The target was an RNA recognition motif, or RRM.

Target sequence: MVKIFVGGLRPDVSELDLVMYISLYAQVNTIKVVRDKVTKRCKGYAFLEMASQAEAEKAVSMLNGETFSGQVLNIKISEEPAPAPKPYVKASKPYENRRPRS

Starting minibinder: SRGRARRLFRRAAAGARSVDEKRAVLLAFGAAYLVRAGRRDEARRRAAVLERMSEEELDRLIERLSRADTEERSVRIFSNVVNYLQSQ

Co-folded model of the target and the binder:
């Protein structure tokens, strides 16, 4: 499974609505909306586990920068952060940077 | 064809008044579209989830499935929502 970060969420976001929206384009296994423990309001982001790398890439390609409930989504593949000594652009990353739209 | 199947789902869903009827419509949806996958264990797990869903959750799912523009999207929505609810 591949984890993605989904930012740009309203404080009153519904997990069910978010799952259904993402499901228009990609297979999703789990969702965790990050919420304040007291207010239960979303802190602005969620993490999803996607069925595969291909599904994660499709979610980013189709939905990053799109509007959900009046806010612009910020979607990134959240791989296990191997604390590499220095981030550098891997060959696989340029592929995502080059897919603007259908 | 596929448009007919979706119209039949929407008609059955519109006539479902009770919680039990709404669960039955969703169970029939899962059986109709996921039987080809041969996943009887999945069908049982889906039934258990639908039994625990609130009427509000059932209504949201039915509405979204009724509005989905392709069978593929409908099946994906159903599967992802059930998986999400199973993880709770």
């Amino acid at each position: 499974m591949v984890k993605i970060f989904v930012g740009g969420l309203r404080p009153d976001v519904s997990e069910l609505d978010l799952v259904m929206y993402i499901s228009l384009y990609a297979q999703v296994n789990t969702i965790k909306v990050v919420r304040d423990k007291v207010t239960k309001r979303c802190k602005g982001y969620a993490f999803l586990e996607m069925a595969s790398q291909a599904e994660a890439e499709k979610a980013v390609s189709m939905l990053n920068g799109e509007t959900f409930s009046g806010q612009v989504l910020n979607i990134k593949i959240s791989e296990e952060p191997a604390p590499a000594p220095k981030p550098y652009v891997k060959a696989s990353k340029p592929y995502e940077n080059r897919r603007p739209r259908s | 064809s596929r448009g007919r199947a979706r119209r039949l789902f929407r008609r059955a869903a519109a006539g479902a008044r009770s919680v039990d009827e709404k669960r039955a419509v969703l169970l029939a949806f899962g059986a109709a579209y996921l039987v080809r996958a041969g996943r009887r264990d999945e069908a049982r797990r889906r039934a258990a989830v639908l039994e625990r869903m609130s009427e509000e959750e059932l209504d949201r799912l039915i509405e979204r499935l009724s509005r989905a523009d392709t069978e593929e999207r409908s099946v994906r929505i159903f599967s992802n929502v059930v998986n999400y609810l199973q993880s709770q």

All structures and binding effects here were computed rather than measured, so however plausible, they remain predictions.

## Candidate 1: V19A

We began with V19A in the binder's helix 2, where the valine had no consistent contact with the target. The replacement was predicted to be neutral. Alanine made no lasting contact either, which probably explained the tie, and the starting design remained the current lead.

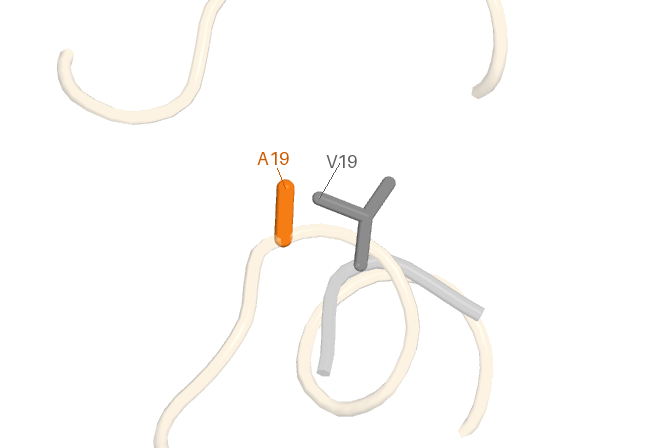
V19A, with the old side chain in gray and the new in orange; target residues, blue in other close-ups, are too distant to appear. Throughout, dashed lines are the polar contacts of just the one model drawn; only those that persist from model to model count as bonds in the text.

## Candidate 2: N80T

In helix 5, N80T replaced an asparagine that hydrogen-bonded to target Ser23 and Gln27. The modelled interface deteriorated sharply, and the binder could no longer be placed reliably. Threonine is shorter and lacks the amide, so this particular design may have depended on those bonds to hold its position.

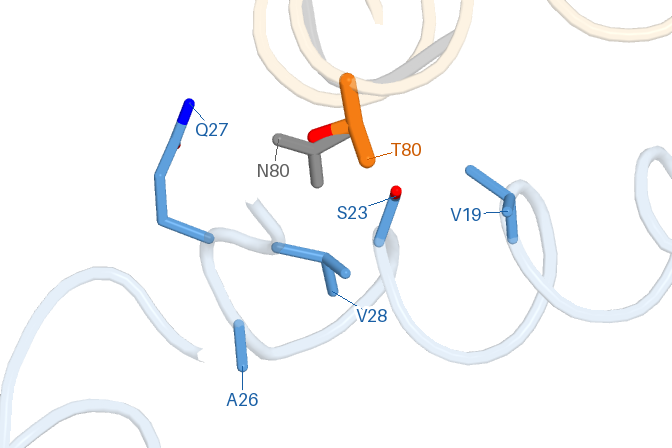
N80T laid onto the earlier design's pose, near target Ser23, Gln27 and Val28.

## Candidate 3: R76Q

One turn away, R76Q changed an arginine that hydrogen-bonded to the backbone of target Ser23 and Leu24 and lay against Tyr25, Ala26 and Gln27. This was predicted to be deleterious. No dependable binding geometry emerged. Arginine is well suited to donating bonds to exposed carbonyls at a helix end, and glutamine probably lacked the reach and charge to substitute.

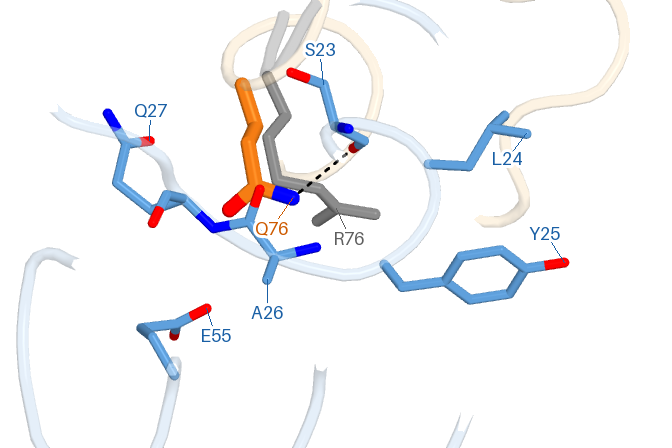
R76Q beside the target stretch from Ser23 to Gln27.

## Candidate 4: E57L

In helix 4, E57L replaced a glutamate that only grazed target Leu16. The modelled interface was about as good as before. Leucine did settle against Leu16, but that hydrophobic contact was apparently too peripheral to matter, and it was not kept.

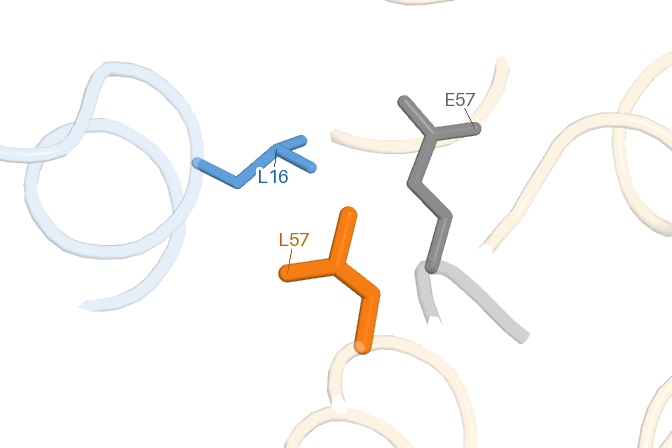
E57L next to target Leu16.

## Candidate 5: L61F

Also in helix 4, L61F replaced a leucine with no persistent target contact. Here the modelled interface improved. Phenylalanine rested on target Met20, suggesting that the larger ring covered this flexible, hydrophobic side chain more effectively. The candidate became the current lead.

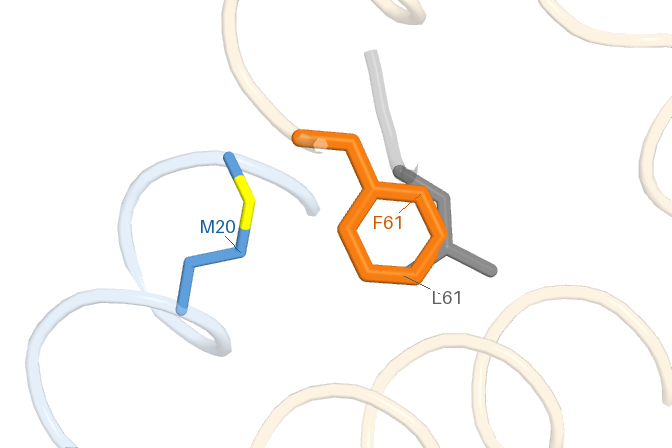
L61F next to target Met20.

## Candidate 6: I77V

Back in helix 5, I77V shortened an isoleucine that touched target Ser23. It was predicted to be beneficial and was carried forward. Valine nestled among target Met20, Ser23 and Leu24, although binder Arg76 lost its packing with target Tyr25, and binder Asn80 with target Val28. A slightly smaller side chain may have let the helices fit together more comfortably.

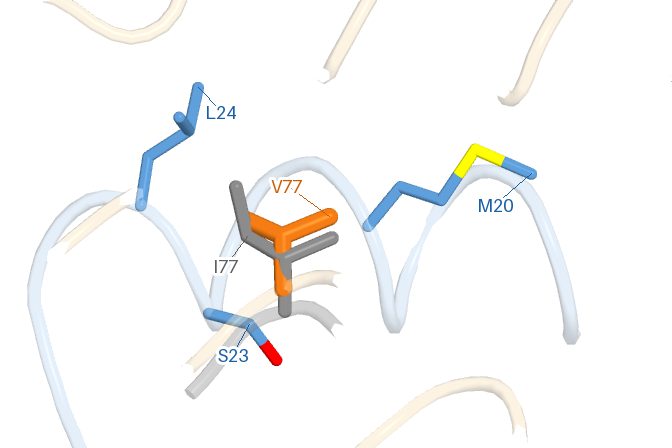
I77V among target Met20, Ser23 and Leu24.

## Candidate 7: R73E

R73E reversed the charge of a helix 5 residue that hydrogen-bonded to the backbone of target Leu24 and leaned on Leu24 and Tyr25. The modelled interface deteriorated. Glutamate, unable to donate that bond, merely brushed Leu24. Among other changes, binder Arg64 gained a salt bridge to target Asp17, but binder Val77 lost target Met20 and binder Arg76 approached the similarly charged target Lys58. The missing backbone bond was a likely contributor.

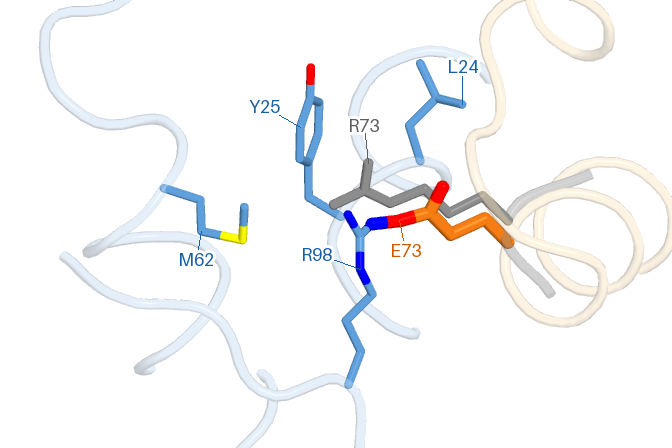
R73E with target Leu24, Tyr25, Met62 and Arg98.

## Candidate 8: S18T, R46L and E56R

This candidate combined S18T in a loop, R46L in helix 3 and E56R in helix 4. None of the original residues engaged the target consistently. The modelled interface improved greatly, and all three replacements entered the current lead.

The new residues made no regular contact either. Elsewhere, however, binder Arg60 met target Met20, binder Arg64 formed a salt bridge with target Asp17, and binder Leu85 reached target Leu16. An indirect effect on the binder's helices was plausible, but the contacts did not reveal how it arose or which replacement mattered.

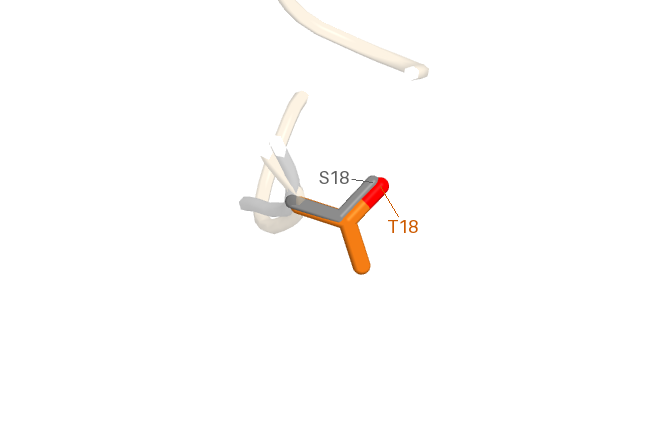
S18T, with the old binder laid onto the new pose and no target residue near enough to draw.

## Candidate 9: F61L, N83Q and S87W

F61L removed the ring lying on target Met20, while N83Q and S87W changed helix 5 residues without stable target contacts. Together they were predicted to be deleterious. Leu61 still touched Met20 and the tryptophan reached target Pro87, but binder Val77 parted from Met20 and binder Tyr84 from target Val19. Poorer central packing would fit the earlier benefit of phenylalanine, although the three effects were not separated here.

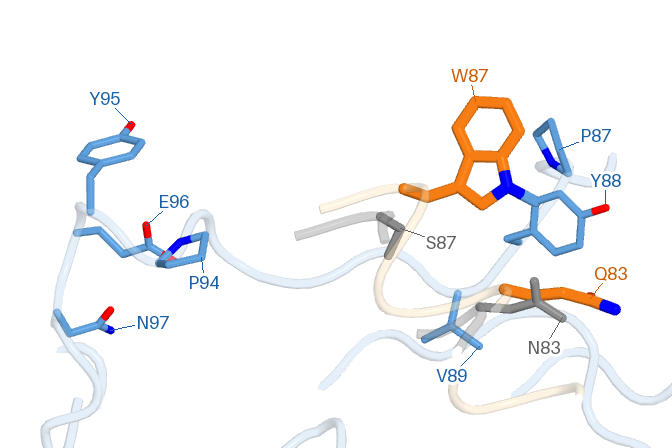
S87W and N83Q near target Pro87, Tyr88, Pro94 and Tyr95.

## Candidate 10: Y84E

Y84E replaced a helix 5 tyrosine that spread across target Glu15, Leu16, Val19 and Ile31. The prediction was strongly deleterious, with no trustworthy placement of the binder. Glutamate probably left this largely hydrophobic patch poorly covered, while bringing a negative charge toward Glu15.

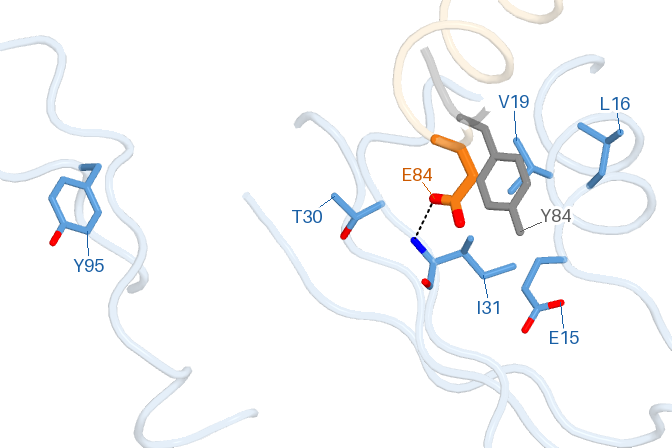
Y84E with target Glu15, Leu16, Val19 and Ile31.

## Candidate 11: R60M, R64Y and Q88N

Next came R60M and R64Y in helix 4, with Q88N at the binder's tip. Both arginines formed salt bridges with target Asp17 and touched Met20, and Arg64 also lay along target Tyr21 and Leu24. The glutamine had no regular partner.

The modelled interface deteriorated. Methionine and tyrosine preserved much of the packing, the tyrosine hydrogen-bonded to Asp17, and the asparagine stayed unengaged. Binder Arg67 gained contact with target Leu24, while binder Val77 lost Met20. The vanished salt bridges seemed the likeliest cost, though no single replacement could be blamed.

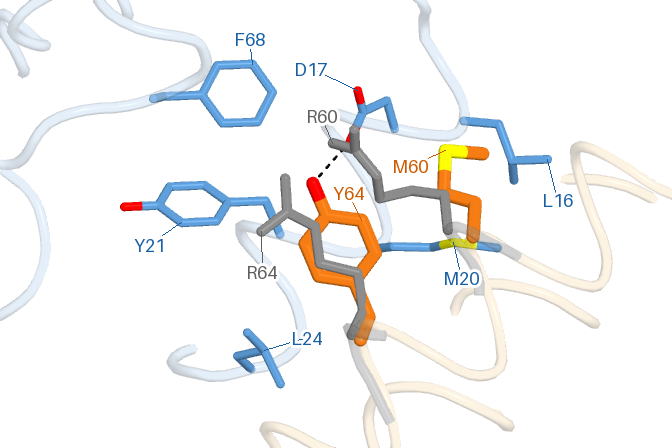
R64Y and R60M facing target Asp17, Met20, Tyr21 and Leu24.

## Candidate 12: F61Y, R76M and Y84R

F61Y altered the ring on target Met20, R76M the arginine bonded to the backbone of target Ser23 and Leu24, and Y84R the tyrosine over the patch around target Val19. The combination was predicted to be highly deleterious, and it yielded no convincing complex. Methionine cannot supply arginine's side-chain hydrogen bonds, and arginine is a poor match for a hydrophobic patch. Either could have contributed, while the effect of F61Y remained unknown.

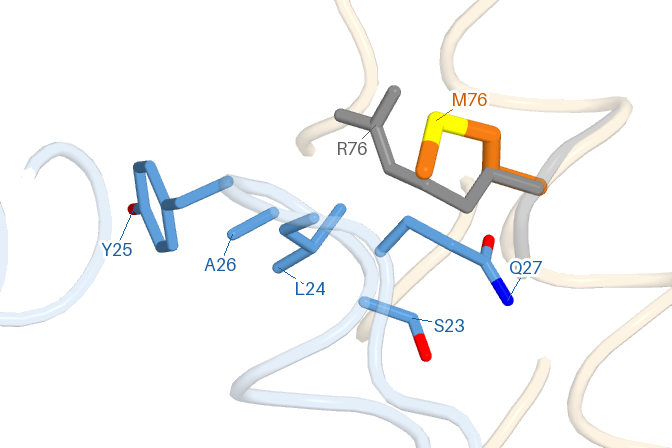
R76M laid onto the earlier design's pose, beside target Ser23 through Gln27.

## Candidate 13: V77A, N83H and Q88M

V77A trimmed the valine seated among target Met20, Ser23 and Leu24, while N83H and Q88M changed residues with no sustained contact. A large deterioration of the modelled interface followed. Alanine scarcely reached the valine's partners, and neither of the other new residues engaged, although binder Met53 picked up target Leu16. An underfilled space at binder position 77 was the simplest explanation, but V77A was not tried alone.

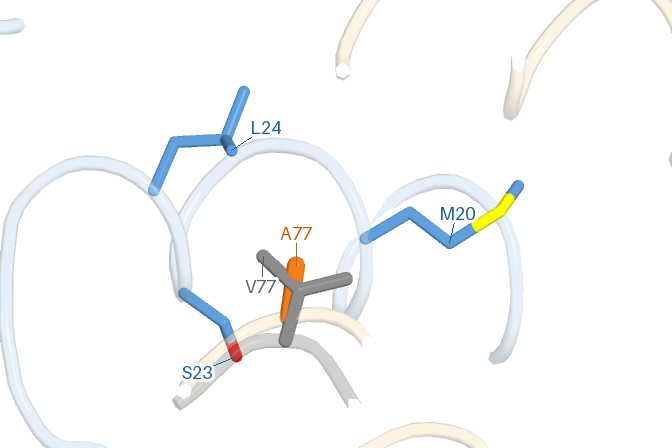
V77A among target Met20, Ser23 and Leu24.

## Candidate 14: N83F

N83F put an aromatic ring in place of an asparagine that had no steady partner on the target. It was predicted to be neutral, leaving the current lead in place. Phenylalanine found no partner either, so extra hydrophobic surface seemed to offer little here.

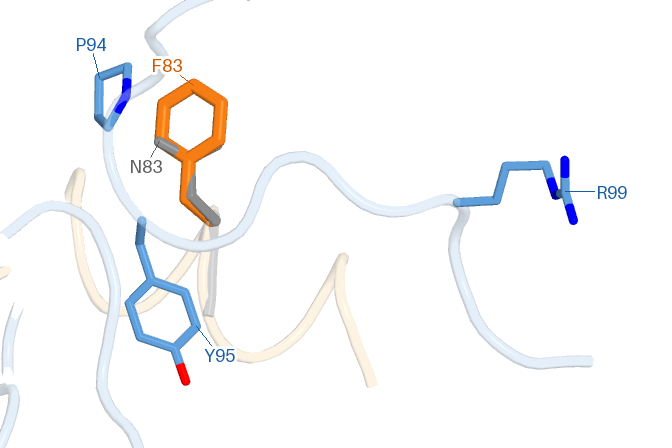
N83F with target Pro94, Tyr95 and Arg99.

## Candidate 15: S87R

Near the end of helix 5, S87R replaced a serine without lasting target contact. The modelled interface neither improved nor deteriorated appreciably. Arginine hydrogen-bonded to the backbone of target Asn29, but a bond at the rim may barely repay the cost of restraining a long side chain. It was not retained.

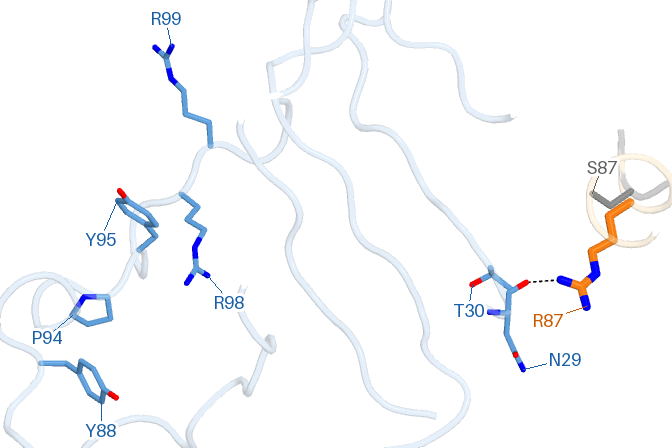
S87R near target Asn29, Thr30 and Tyr95.

## Candidate 16: N80T

N80T now returned on the current lead, where the asparagine hydrogen-bonded to target Ser23, Gln27 and the backbone of Val28. This time it was predicted to be neutral. Threonine sat against target Val19 and Ser23, and the binder shifted, with its Arg60 losing packing against target Asp17 and Met20, and its Val77 against Ser23. The replacements adopted since candidate 2 may have made the amide's bonds dispensable. Asparagine nevertheless stayed.

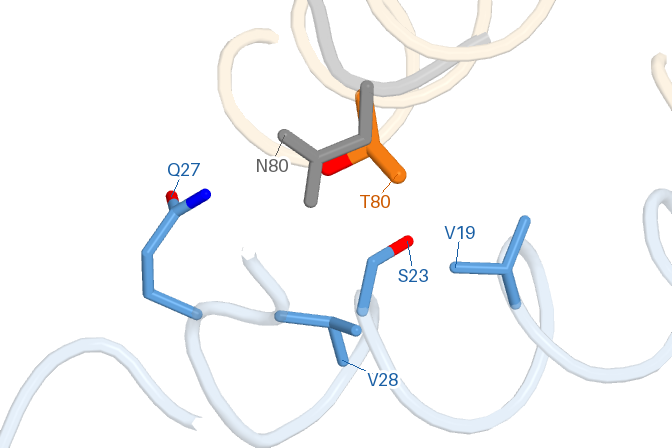
N80T with target Val19, Ser23, Gln27 and Val28.

## Candidate 17: Y84V

Y84V put a small hydrophobic residue where tyrosine covered target Glu15, Leu16, Val19 and Ile31. The modelled interface deteriorated severely. Valine held only Val19 and Ile31, and the binder moved, its Met53 gaining Leu16 and its Arg73 losing packing with target Leu24. Hydrophobic character alone was apparently insufficient without the ring's breadth.

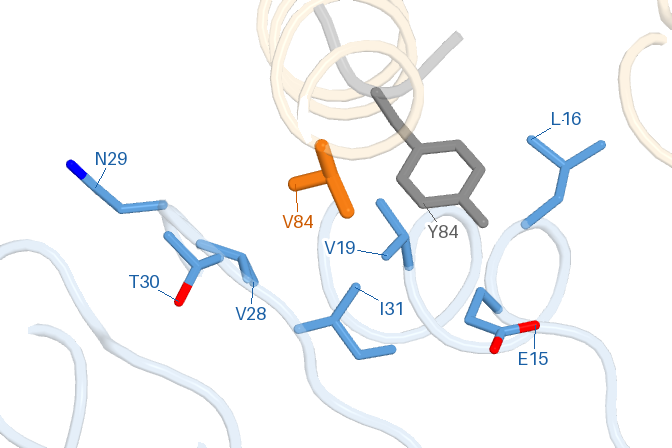
Y84V facing target Glu15, Leu16, Val19 and Ile31.

## Candidate 18: Y84R

Y84R, now on its own, exchanged the tyrosine on that same patch for a long, positive side chain. It was predicted to be strongly deleterious, and no reliable arrangement of the complex emerged. Any attraction to target Glu15 presumably failed to make up for the lost ring, in keeping with the other replacements at this position.

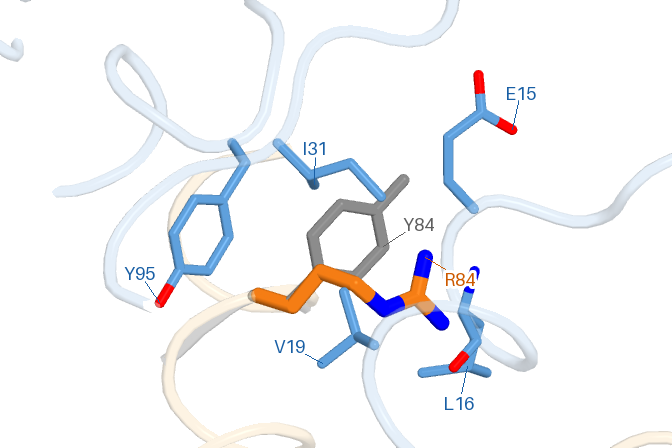
Y84R laid onto the earlier design's pose, near target Glu15, Leu16, Val19 and Ile31.

## What the predictions favored

Candidate 8 was the best design overall, with a modelled interface far better than the starting one. It carried S18T, R46L, E56R, L61F and I77V.

Its sequence: SRGRARRLFRRAAAGARTVDEKRAVLLAFGAAYLVRAGRRDEARRLAAVLERMSERELDRFIERLSRADTEERSVRVFSNVVNYLQSQ

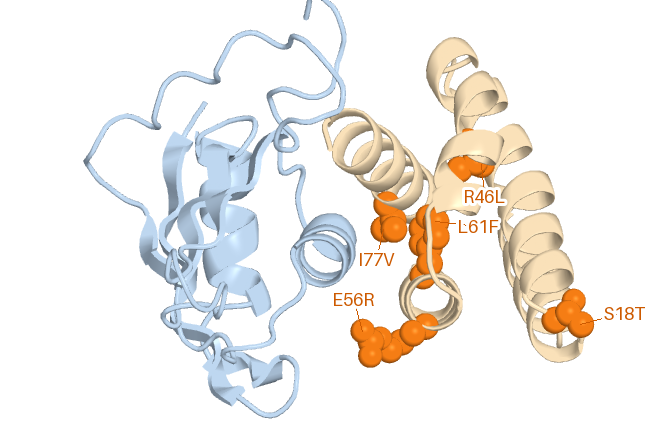
The whole final complex, with the target in pale blue, the binder in pale orange and side chains that differ from the start as orange spheres.

The predictions favored a binder whose helices 4 and 5 covered the hydrophobic surface formed by target Leu16, Val19, Met20, Leu24 and Ile31. On the binder, that meant a broad aromatic ring at Tyr84, another at Phe61, and a compact branched residue at Val77, with Val81 and Leu85 completing the packing.

Around this center, they favored specific polar partners. Binder Arg60 and Arg64 supplied positive charge for target Asp17, while binder Arg73 and Arg76 donated hydrogen bonds to the backbone at the end of the target helix. Binder Asn80 added further bonds, and mattered more in the starting design than in the best one.

They argued against giving up the ring at binder position 84 or the arginines at 73 and 76. Less directly, through combined replacements, they also warned against shrinking position 77 to alanine or removing the charges at 60 and 64. Extra contacts at positions 57 and 87 brought no predicted gain, whereas a group of replacements outside the contact surface brought a large one, perhaps by helping the central residues sit well against the target.